Our target is a type II toxin-antitoxin system MqsR family toxin from Bacillaceae, and our binder is a 68-residue miniprotein. Here are the two chains.

Target sequence: MNVASRQQINSILLKIKESIQHERGKNFIFKNRDKNKATLTKLGWLPSHVKQEILTLTYKNYSKGPEQNKSSSGNSKGSVWTFGKKIEGLDIYIKLHVIPFGVTQCVCISFHEEDEEEEKLTFPYADEN

Starting binder sequence: MKAELLEKKSIRGYLVESWRDGDRIFVGAYKEEEYKDDQMVEPKHMFYIPNTKNWKEDVVKEVLRAIQ

In silico complex, binder last:
Amino acid sequence: MNVASRQQINSILLKIKESIQHERGKNFIFKNRDKNKATLTKLGWLPSHVKQEILTLTYKNYSKGPEQNKSSSGNSKGSVWTFGKKIEGLDIYIKLHVIPFGVTQCVCISFHEEDEEEEKLTFPYADEN
Amino acid sequence: MKAELLEKKSIRGYLVESWRDGDRIFVGAYKEEEYKDDQMVEPKHMFYIPNTKNWKEDVVKEVLRAIQ
């Protein structure tokens, strides 16, 4: 039910990437959360490295979405999309809230190692078969 | 194991965070006026030091050296 088509995923990825590239990424917000910062610390990464990594996502990294943003009271606009990627041996959970108002705004809610507090990542379009 | 926040302190107008990452300490120094609670910003200085009993003194020494 919540499995988007390849076309939907490719369309949302295009919008996410535009939010990073337009005006030096001013419409892309990377949330300051402890899990996010801990993961960047382990990787030795700056927030700018996260933007570069997100630019490499493809439909094969898609895990779940579109979903409503549950953490924002009164903010029902846009959709939440979950991706995953193995980076330097870590299984990274990536959650993006995409808000398409004129120029797309994107909030990276999560960029952190997968743990048991989140639903396990599944990849409907991965080419492992 | 995930990196763990050990300490935040102010040193000469910088907010300095120290994170334990196994046998090393990651140190990030942010200009206080540029720091944001709700959005990650890039630190002005960052480095690793060994996770020894003297790490607190080493953080202060290395931050002072970096901001010179």

Let's look at how the starting design sits. At the centre, the binder's Trp19 packs on Lys37, Ala38 and Thr41 of the target, with Ala3 and Phe26 close by. Glu17 forms a salt bridge with target Lys37. On one flank, Met40 packs across Phe30, Asn32, Asn36, Lys37 and Pro47, and Gln39 rests on Ile29. On the other, Glu42, Pro43 and Met46 gather around target Leu46, and Glu42 also hydrogen-bonds to Ser48. Lys2 reaches out to Asp115.

Every structure and every binding outcome I describe is a computed estimate, and only experiments could confirm it. We make edits to the best design so far, which I call the template.

## Mutant 1: position 21

The edit is glutamate in place of Asp21. This strand residue only grazes target Thr41 and Lys42, and the edit keeps its negative charge while lengthening the side chain.

Computationally, the binder carrying Glu21 is expected to bind far less favorably than the template, which stays as it was. The model gives no reliable placement for the new side chain, so the contacts can't tell us why so small a change costs so much.

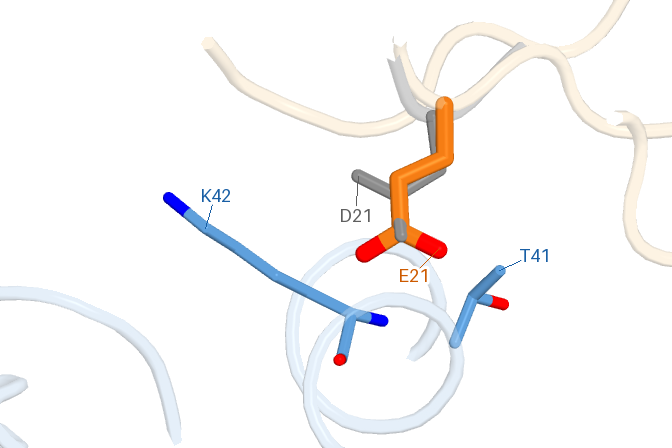
Glutamate (orange) in place of Asp21 (gray), with target Thr41 and Lys42 in blue. The close-ups each come from a single predicted structure, whose polar contacts are dashed; the text follows the consensus of the predictions, so the two can differ.

## Mutant 2: positions 3, 19 and 43

Three edits together: phenylalanine in place of Ala3, glutamine in place of Trp19, and glutamate in place of Pro43. Ala3 packs on target Ala38 and Thr41, Trp19 on Lys37, Ala38 and Thr41, and Pro43 on Leu46.

With all three in place, the binder is predicted to bind the target much less readily, and the template holds. No trustworthy pose emerges for the new residues. Losing the large aromatic surface of Trp19 may contribute, but the edits can't be separated.

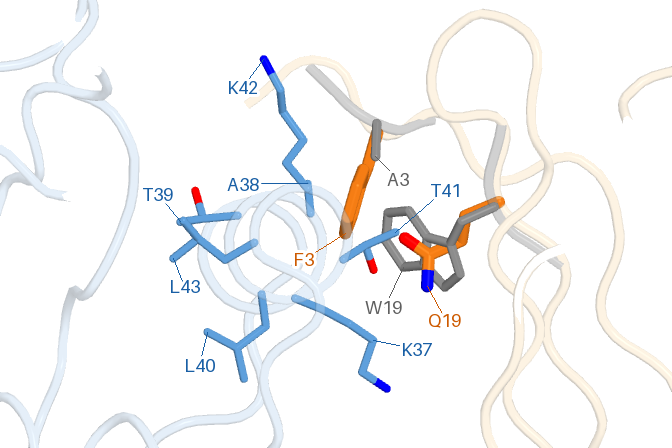
Phenylalanine in place of Ala3 and glutamine in place of Trp19, laid onto the earlier design's pose, near target Lys37, Ala38 and Thr41.

## Mutant 3: positions 37, 39 and 43

Now asparagine in place of Asp37, leucine in place of Gln39, and arginine in place of Pro43. Asp37 lies at the edge of target Asn32, Gln39 packs on Ile29, and Pro43 packs on Leu46.

Predicted binding verdict for the trio: much worsened. We keep the template. The new side chains can't be placed with confidence, so neither the contacts nor the design of the test says which edit does the damage.

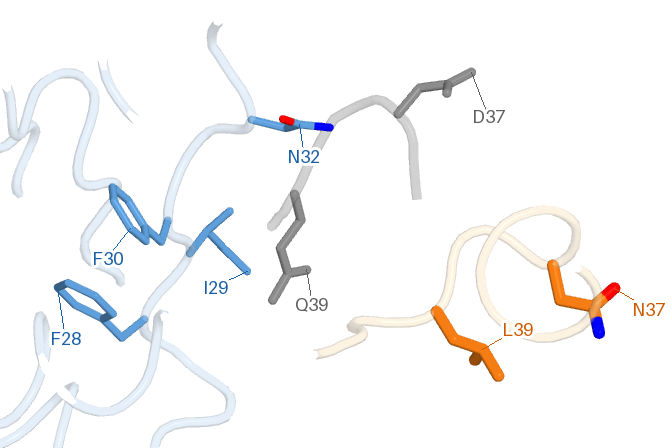
Leucine in place of Gln39 and asparagine in place of Asp37, laid onto the earlier design's pose, near target Ile29 and Asn32.

## Mutant 4: position 2

A single edit: tyrosine in place of Lys2, the loop residue whose positive charge pairs with target Asp115.

Computationally, the binder carrying Tyr2 is expected to bind unfavorably compared with the template, which remains. Yet the tyrosine finds plenty to touch: it packs on Lys35, Ala38, Glu113 and Asp115, and hydrogen-bonds to His112, Asp115 and the backbone of Glu113. Probably these don't make up for the lost positive charge beside acidic residues.

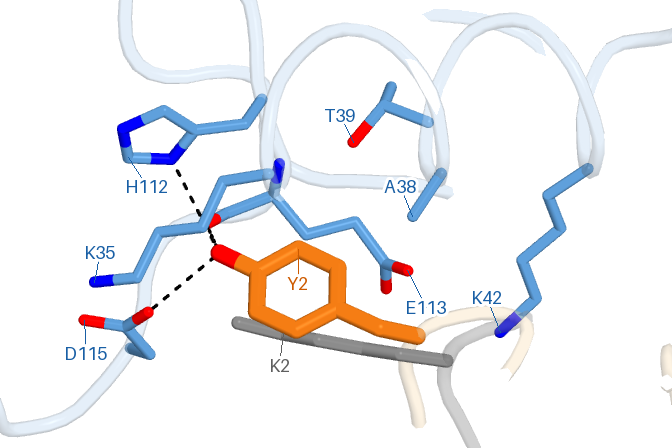
Tyrosine in place of Lys2, with target Lys35, Ala38, His112, Glu113 and Asp115.

## Mutant 5: position 39

Here we put tyrosine in place of Gln39, which packs on target Ile29.

The binder is now predicted to bind the target less readily, and the template carries on. Tyr39 still packs on Ile29, and Met40 picks up Leu40, but the binder's Tyr35 loses its hydrogen bond to Lys37. Perhaps the bulkier ring disturbs its neighbors.

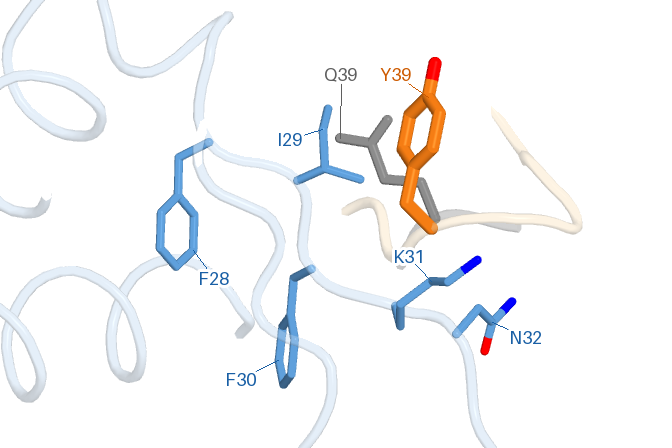
Tyrosine in place of Gln39, with target Ile29, Phe30 and Asn32.

## Mutant 6: positions 3 and 30

Two edits: threonine in place of Ala3, which packs on target Ala38 and Thr41, and lysine in place of Tyr30, which just brushes Lys37.

Predicted binding verdict with Thr3 and Lys30 in the binder: much worsened. The template is unchanged. Neither new side chain settles into a dependable position. Lys30 does bring a positive charge toward the target's own Lys37, a plausible source of repulsion, though Thr3 could matter as much.

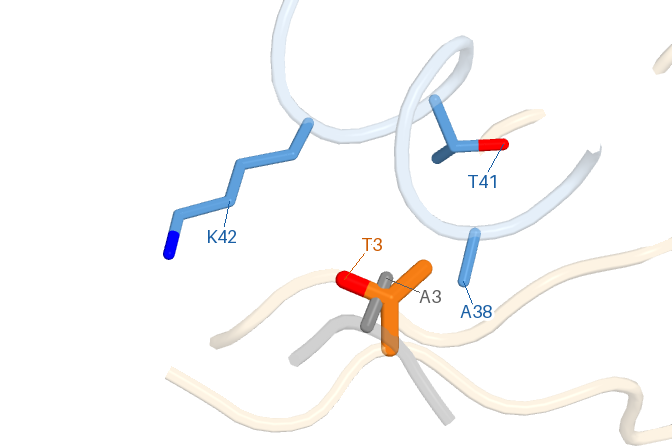
Threonine in place of Ala3, with target Ala38, Thr41 and Lys42.

## Mutant 7: position 26

The edit is histidine in place of Phe26, a strand residue that packs on target Thr41.

Computationally, the binder carrying His26 is expected to bind favorably compared with the template, so it becomes the new template. His26 packs on the same Thr41, so the contact list doesn't explain the gain. A more polar ring may simply suit this polar, lysine-rich surface better.

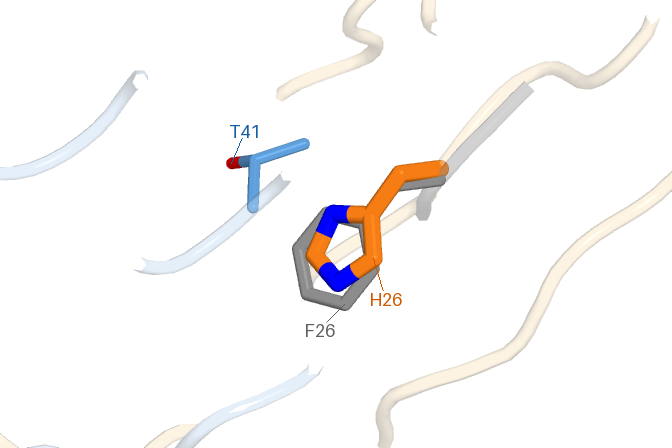
Histidine in place of Phe26, with target Thr41.

## Mutant 8: position 2

Back to the loop, with histidine in place of Lys2 and its salt bridge to target Asp115.

The binder is predicted to bind the target about as readily as before, and we leave the template alone. His2 turns to Glu113, packing on it and hydrogen-bonding to it. Histidine can carry a positive charge, which may be why it stands in for lysine here.

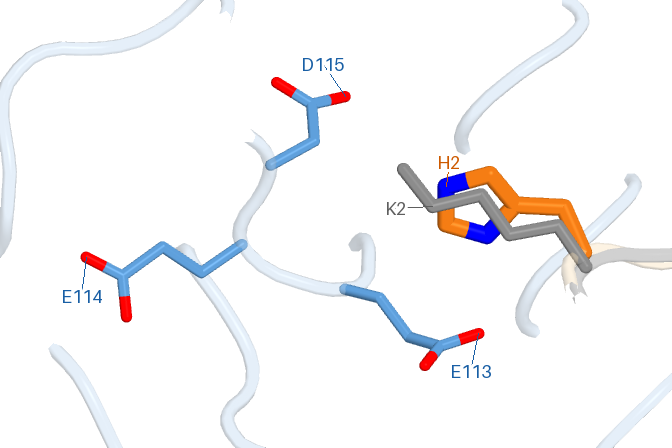
Histidine in place of Lys2, with target Glu113 and Asp115.

## Mutant 9: positions 3 and 39

Two edits: serine in place of Ala3, on target Ala38 and Thr41, and valine in place of Gln39, on Ile29.

Predicted binding verdict with Ser3 and Val39 in the binder: worsened. The template stays. Both new residues keep the old packing partners, and the backbone of Asp37 even gains a hydrogen bond to Asn32. The contacts don't account for the loss, and we can't yet say which edit to suspect.

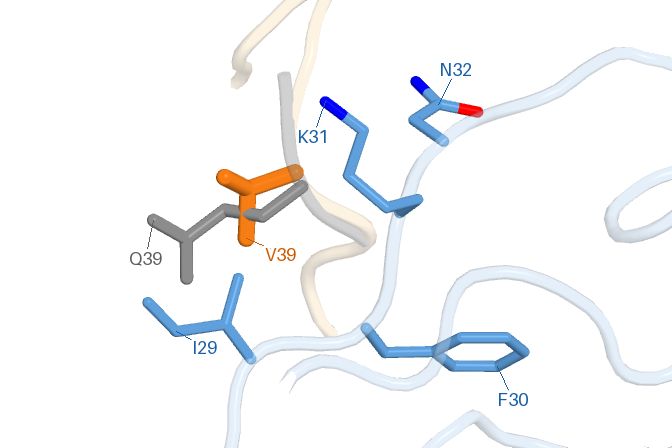
Valine in place of Gln39, with target Ile29, Phe30 and Asn32.

## Mutant 10: positions 46 and 48

Arginine in place of Met46, and arginine in place of Tyr48. Met46 packs on target Leu46, while the Tyr48 side chain hydrogen-bonds to the backbone of Thr41.

Computationally, the binder carrying both arginines is expected to bind favorably compared with the template, and it takes over as template. Arg46 still packs on Leu46 and adds a side-chain hydrogen bond to the backbone of Gly44. Arg48 holds no steady contact. Arg46 looks the likelier contributor, but the pair was never split.

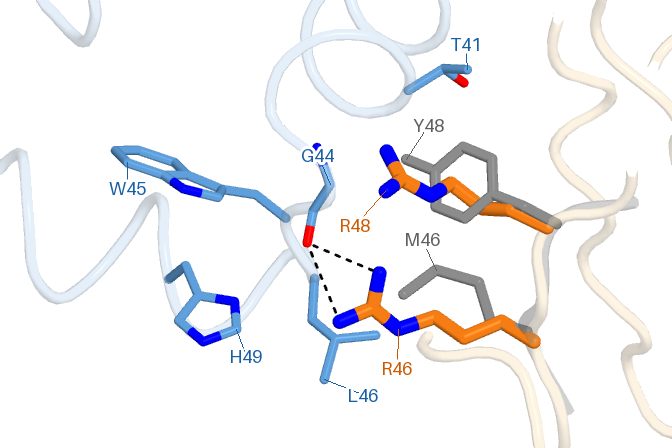
Arginines in place of Met46 and Tyr48, with target Thr41, Gly44 and Leu46.

## Mutant 11: position 19

One edit: isoleucine in place of Trp19, which in this template packs on target Asp34, Lys37, Ala38 and Thr41.

The binder is predicted to bind the target much less readily, so the template is kept. Ile19 reaches only Lys37 and Thr41. Met1 and Tyr35 also lose hydrogen bonds, to Lys42 and Lys37, while Asp37 and Asp38 gain backbone ones to Asn32. The smaller side chain probably leaves too much of the centre uncovered.

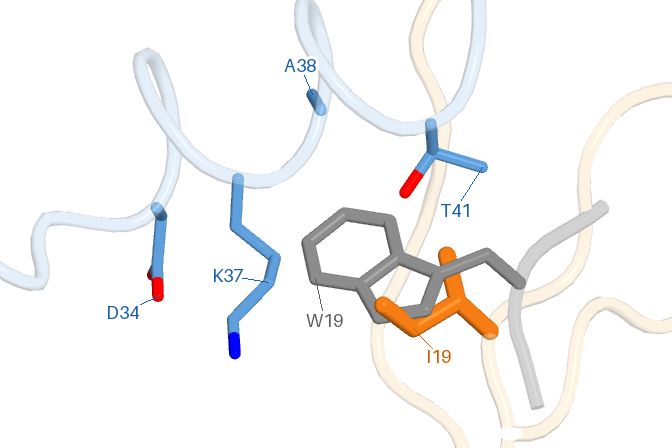
Isoleucine in place of Trp19, with target Asp34, Lys37, Ala38 and Thr41.

## Mutant 12: positions 35 and 42

Phenylalanine in place of Tyr35, and glutamine in place of Glu42. Tyr35 hydrogen-bonds to target Asn32 and Lys37. Glu42 packs on Leu46 and Pro47 and hydrogen-bonds to Ser48, both side chain and backbone.

Predicted binding verdict with Phe35 and Gln42 in the binder: much worsened. The template survives. Phe35, with no hydroxyl, merely skims Asn32, and Gln42 keeps only Leu46. The lost polar contacts are a reasonable explanation, though not one we can assign to either edit.

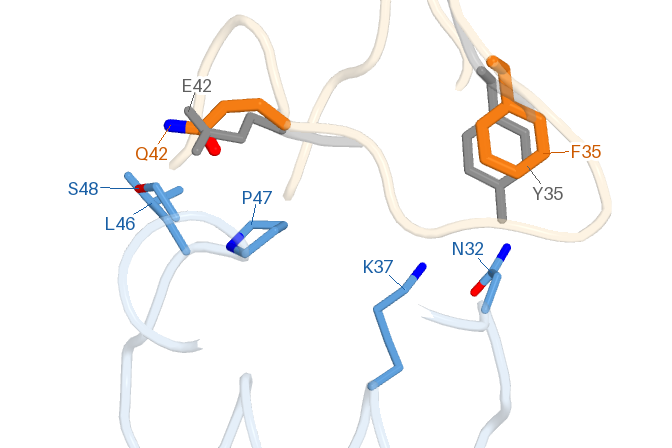
Phenylalanine in place of Tyr35 and glutamine in place of Glu42, with target Asn32, Lys37, Leu46, Pro47 and Ser48.

## Mutant 13: positions 1, 19 and 23

Glutamate in place of Met1, isoleucine in place of Trp19, and arginine in place of Asp23. Met1 makes a backbone hydrogen bond to target Lys42, Trp19 covers Asp34, Lys37, Ala38 and Thr41, and Asp23 has no steady contact.

Computationally, the binder carrying these three edits is expected to bind far less favorably than the template, which we retain. Ile19 again touches only Lys37 and Thr41, Glu1 and Arg23 find nothing lasting, and Tyr35 loses both its hydrogen bonds. Ile19 alone was already costly in this template, so the other two remain unjudged.

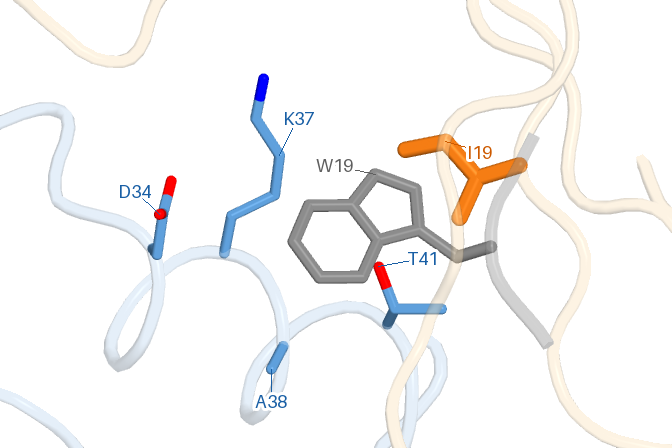
Isoleucine in place of Trp19, with target Asp34, Lys37, Ala38 and Thr41.

## Mutant 14: positions 3, 17 and 37

Proline in place of Ala3, aspartate in place of Glu17, and leucine in place of Asp37. Ala3 packs on target Ala38 and Thr41, Glu17 both packs on and salt-bridges Lys37, and Asp37 scarcely meets Asn32.

The binder is predicted to bind the target less readily, and the template stands. Pro3 adds Lys42 to its contacts, and Leu37 changes little. Asp17 keeps the salt bridge but not the packing, as a shorter side chain might. That could be the weak point, but the edits are entangled.

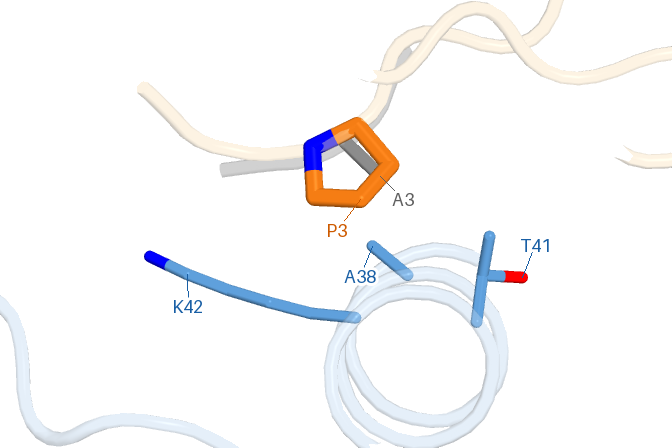
Proline in place of Ala3, with target Ala38, Thr41 and Lys42.

## Mutant 15: positions 19 and 45

Isoleucine in place of Trp19 once more, now with tyrosine in place of His45. Trp19 has its four target partners, Asp34, Lys37, Ala38 and Thr41; His45 has none that last.

Predicted binding verdict with Ile19 and Tyr45 in the binder: much worsened. The template doesn't move. Tyr45 gains no steady contact, and Ile19 repeats its reduced footprint. Backbone hydrogen bonds from Met1 and Lys36 go too. The smaller residue at 19 again seems the simplest reason.

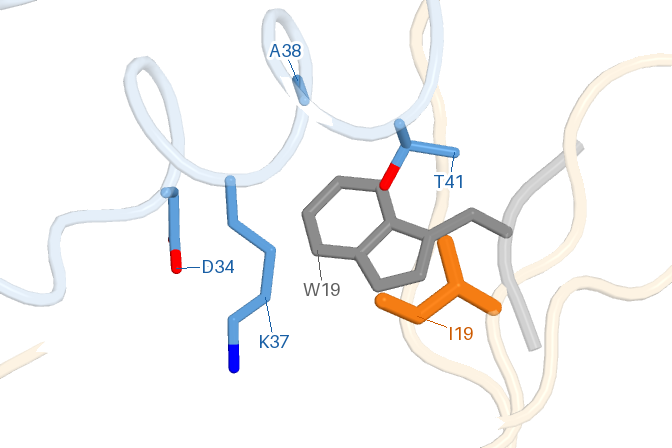
Isoleucine in place of Trp19, with target Asp34, Lys37, Ala38 and Thr41.

## Mutant 16: positions 21, 39 and 42

Serine in place of Asp21, leucine in place of Gln39, and leucine in place of Glu42. Asp21 now packs on target Lys42, Gln39 on Ile29, and Glu42 on Leu46 and Pro47, with its hydrogen bonds to Ser48.

Computationally, the binder carrying this set is expected to bind far less favorably than the template, which stays put. Leu39 and Leu42 keep their packing, but Ser21 hardly reaches the target and Pro43 loses Leu46. Leucine can't replace glutamate's hydrogen bonds to Ser48, which may explain part of the loss.

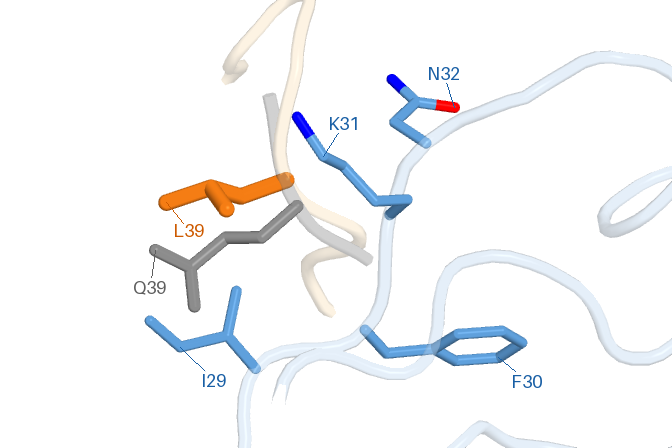
Leucine in place of Gln39, with target Ile29, Phe30 and Asn32.

## Mutant 17: positions 17 and 37

Lysine in place of Glu17, the salt-bridge partner of target Lys37, and asparagine in place of Asp37, at the fringe of Asn32.

The binder is predicted to bind the target much less readily, and the template is untouched. The modelling offers no firm pose for either residue. Still, replacing an attraction to Lys37 with a like charge is a likely problem, even if Asn37 may share the blame.

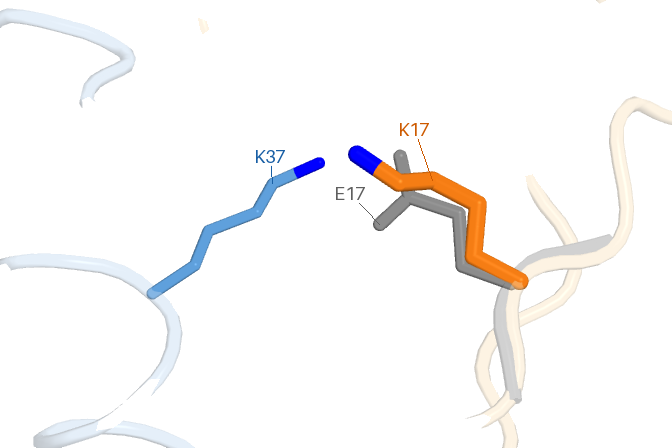
Lysine in place of Glu17, laid onto the earlier design's pose, near target Lys37.

## Mutant 18: positions 5, 19 and 21

Phenylalanine in place of Leu5, isoleucine in place of Trp19, and leucine in place of Asp21. Leu5 has no steady target contact, Trp19 packs on Asp34, Lys37, Ala38 and Thr41, and Asp21 packs on Lys42.

Predicted binding verdict with Phe5, Ile19 and Leu21 in the binder: improved. This mutant becomes the template. Phe5 packs on Asp34, Lys37 and Ala38, Ile19 on Lys37, and Leu21 on Thr41 and Lys42. Tyr30 also gains a hydrogen bond to Lys37, while Tyr35 gives one up. Phe5 seems to supply the aromatic cover that Trp19 used to give, but Leu21's share is unknown.

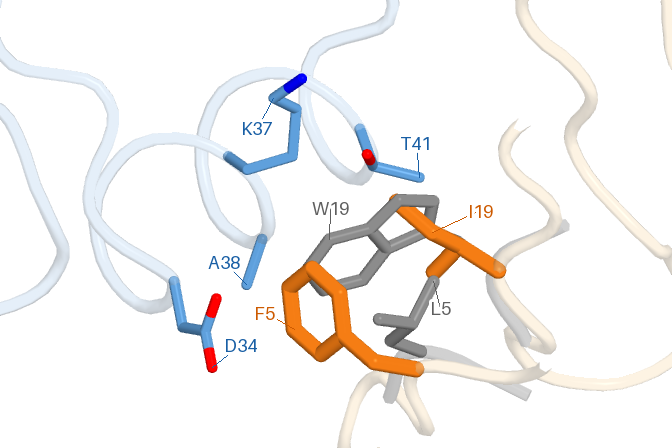
Phenylalanine in place of Leu5 and isoleucine in place of Trp19, with target Asp34, Lys37, Ala38 and Thr41.

## Mutant 19: position 39

Finally, valine in place of Gln39, again the residue on target Ile29.

Computationally, the binder carrying Val39 is expected to bind comparably to the template, which is therefore kept. Val39 packs on Ile29 just as glutamine does, and the Asp37 backbone gains a hydrogen bond to Asn32. With the Ile29 contact preserved, a neutral result is unsurprising. It also casts some suspicion on Ser3 in the earlier pair, though that template was different.

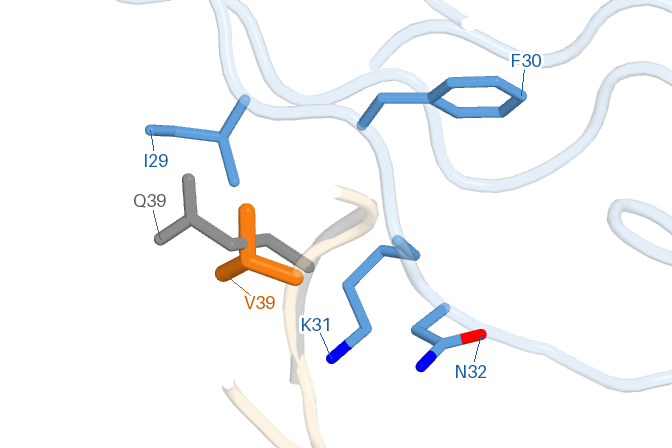
Valine in place of Gln39, with target Ile29, Phe30 and Asn32.

## What this target wants

The best design overall is the mutant with Phe5, Ile19 and Leu21, which also carries His26, Arg46 and Arg48. It is predicted to bind far better than the starting design.

Final binder sequence: MKAEFLEKKSIRGYLVESIRLGDRIHVGAYKEEEYKDDQMVEPKHRFRIPNTKNWKEDVVKEVLRAIQ

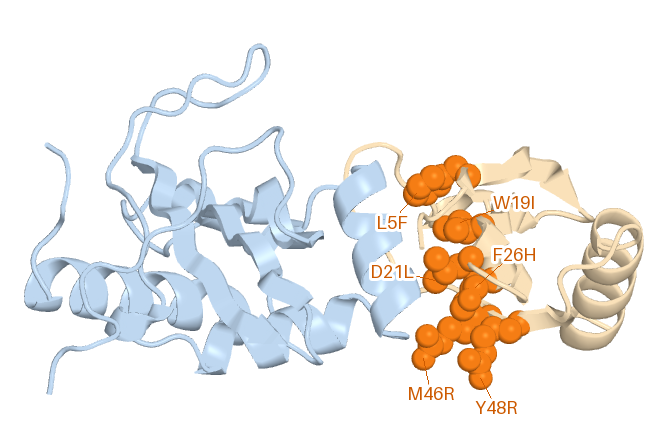
The whole final complex, target in pale blue and binder in pale orange, with side chains that differ from the start as orange spheres.

So what do the predictions favor? First, an aromatic over the target's Asp34, Lys37 and Ala38. It can come from Trp19, or from Phe5 beside Ile19 and Leu21; Ile19 without Phe5 fails every time. His26 is preferred to phenylalanine against Thr41.

Second, the right charges. Glu17 suits Lys37, and the mutants with aspartate or lysine there do worse, though always with other edits. At position 2, lysine and histidine come out level, while tyrosine trails.

Third, polar groups at the flanks. Tyr35 serves Asn32, and Glu42 serves Ser48 while packing on Leu46 and Pro47; mutants that change them lose badly, but never through one edit alone. Arg46, tested only alongside Arg48, pairs packing on Leu46 with a hydrogen bond to Gly44.

Fourth, modest size where space looks tight. Keep Ala3, since every mutant that replaces it does worse, always in company. At 39, glutamine or valine serves Ile29, and tyrosine is best avoided. Met40, the broadest contact on that flank, was never changed, so keeping it is the cautious choice.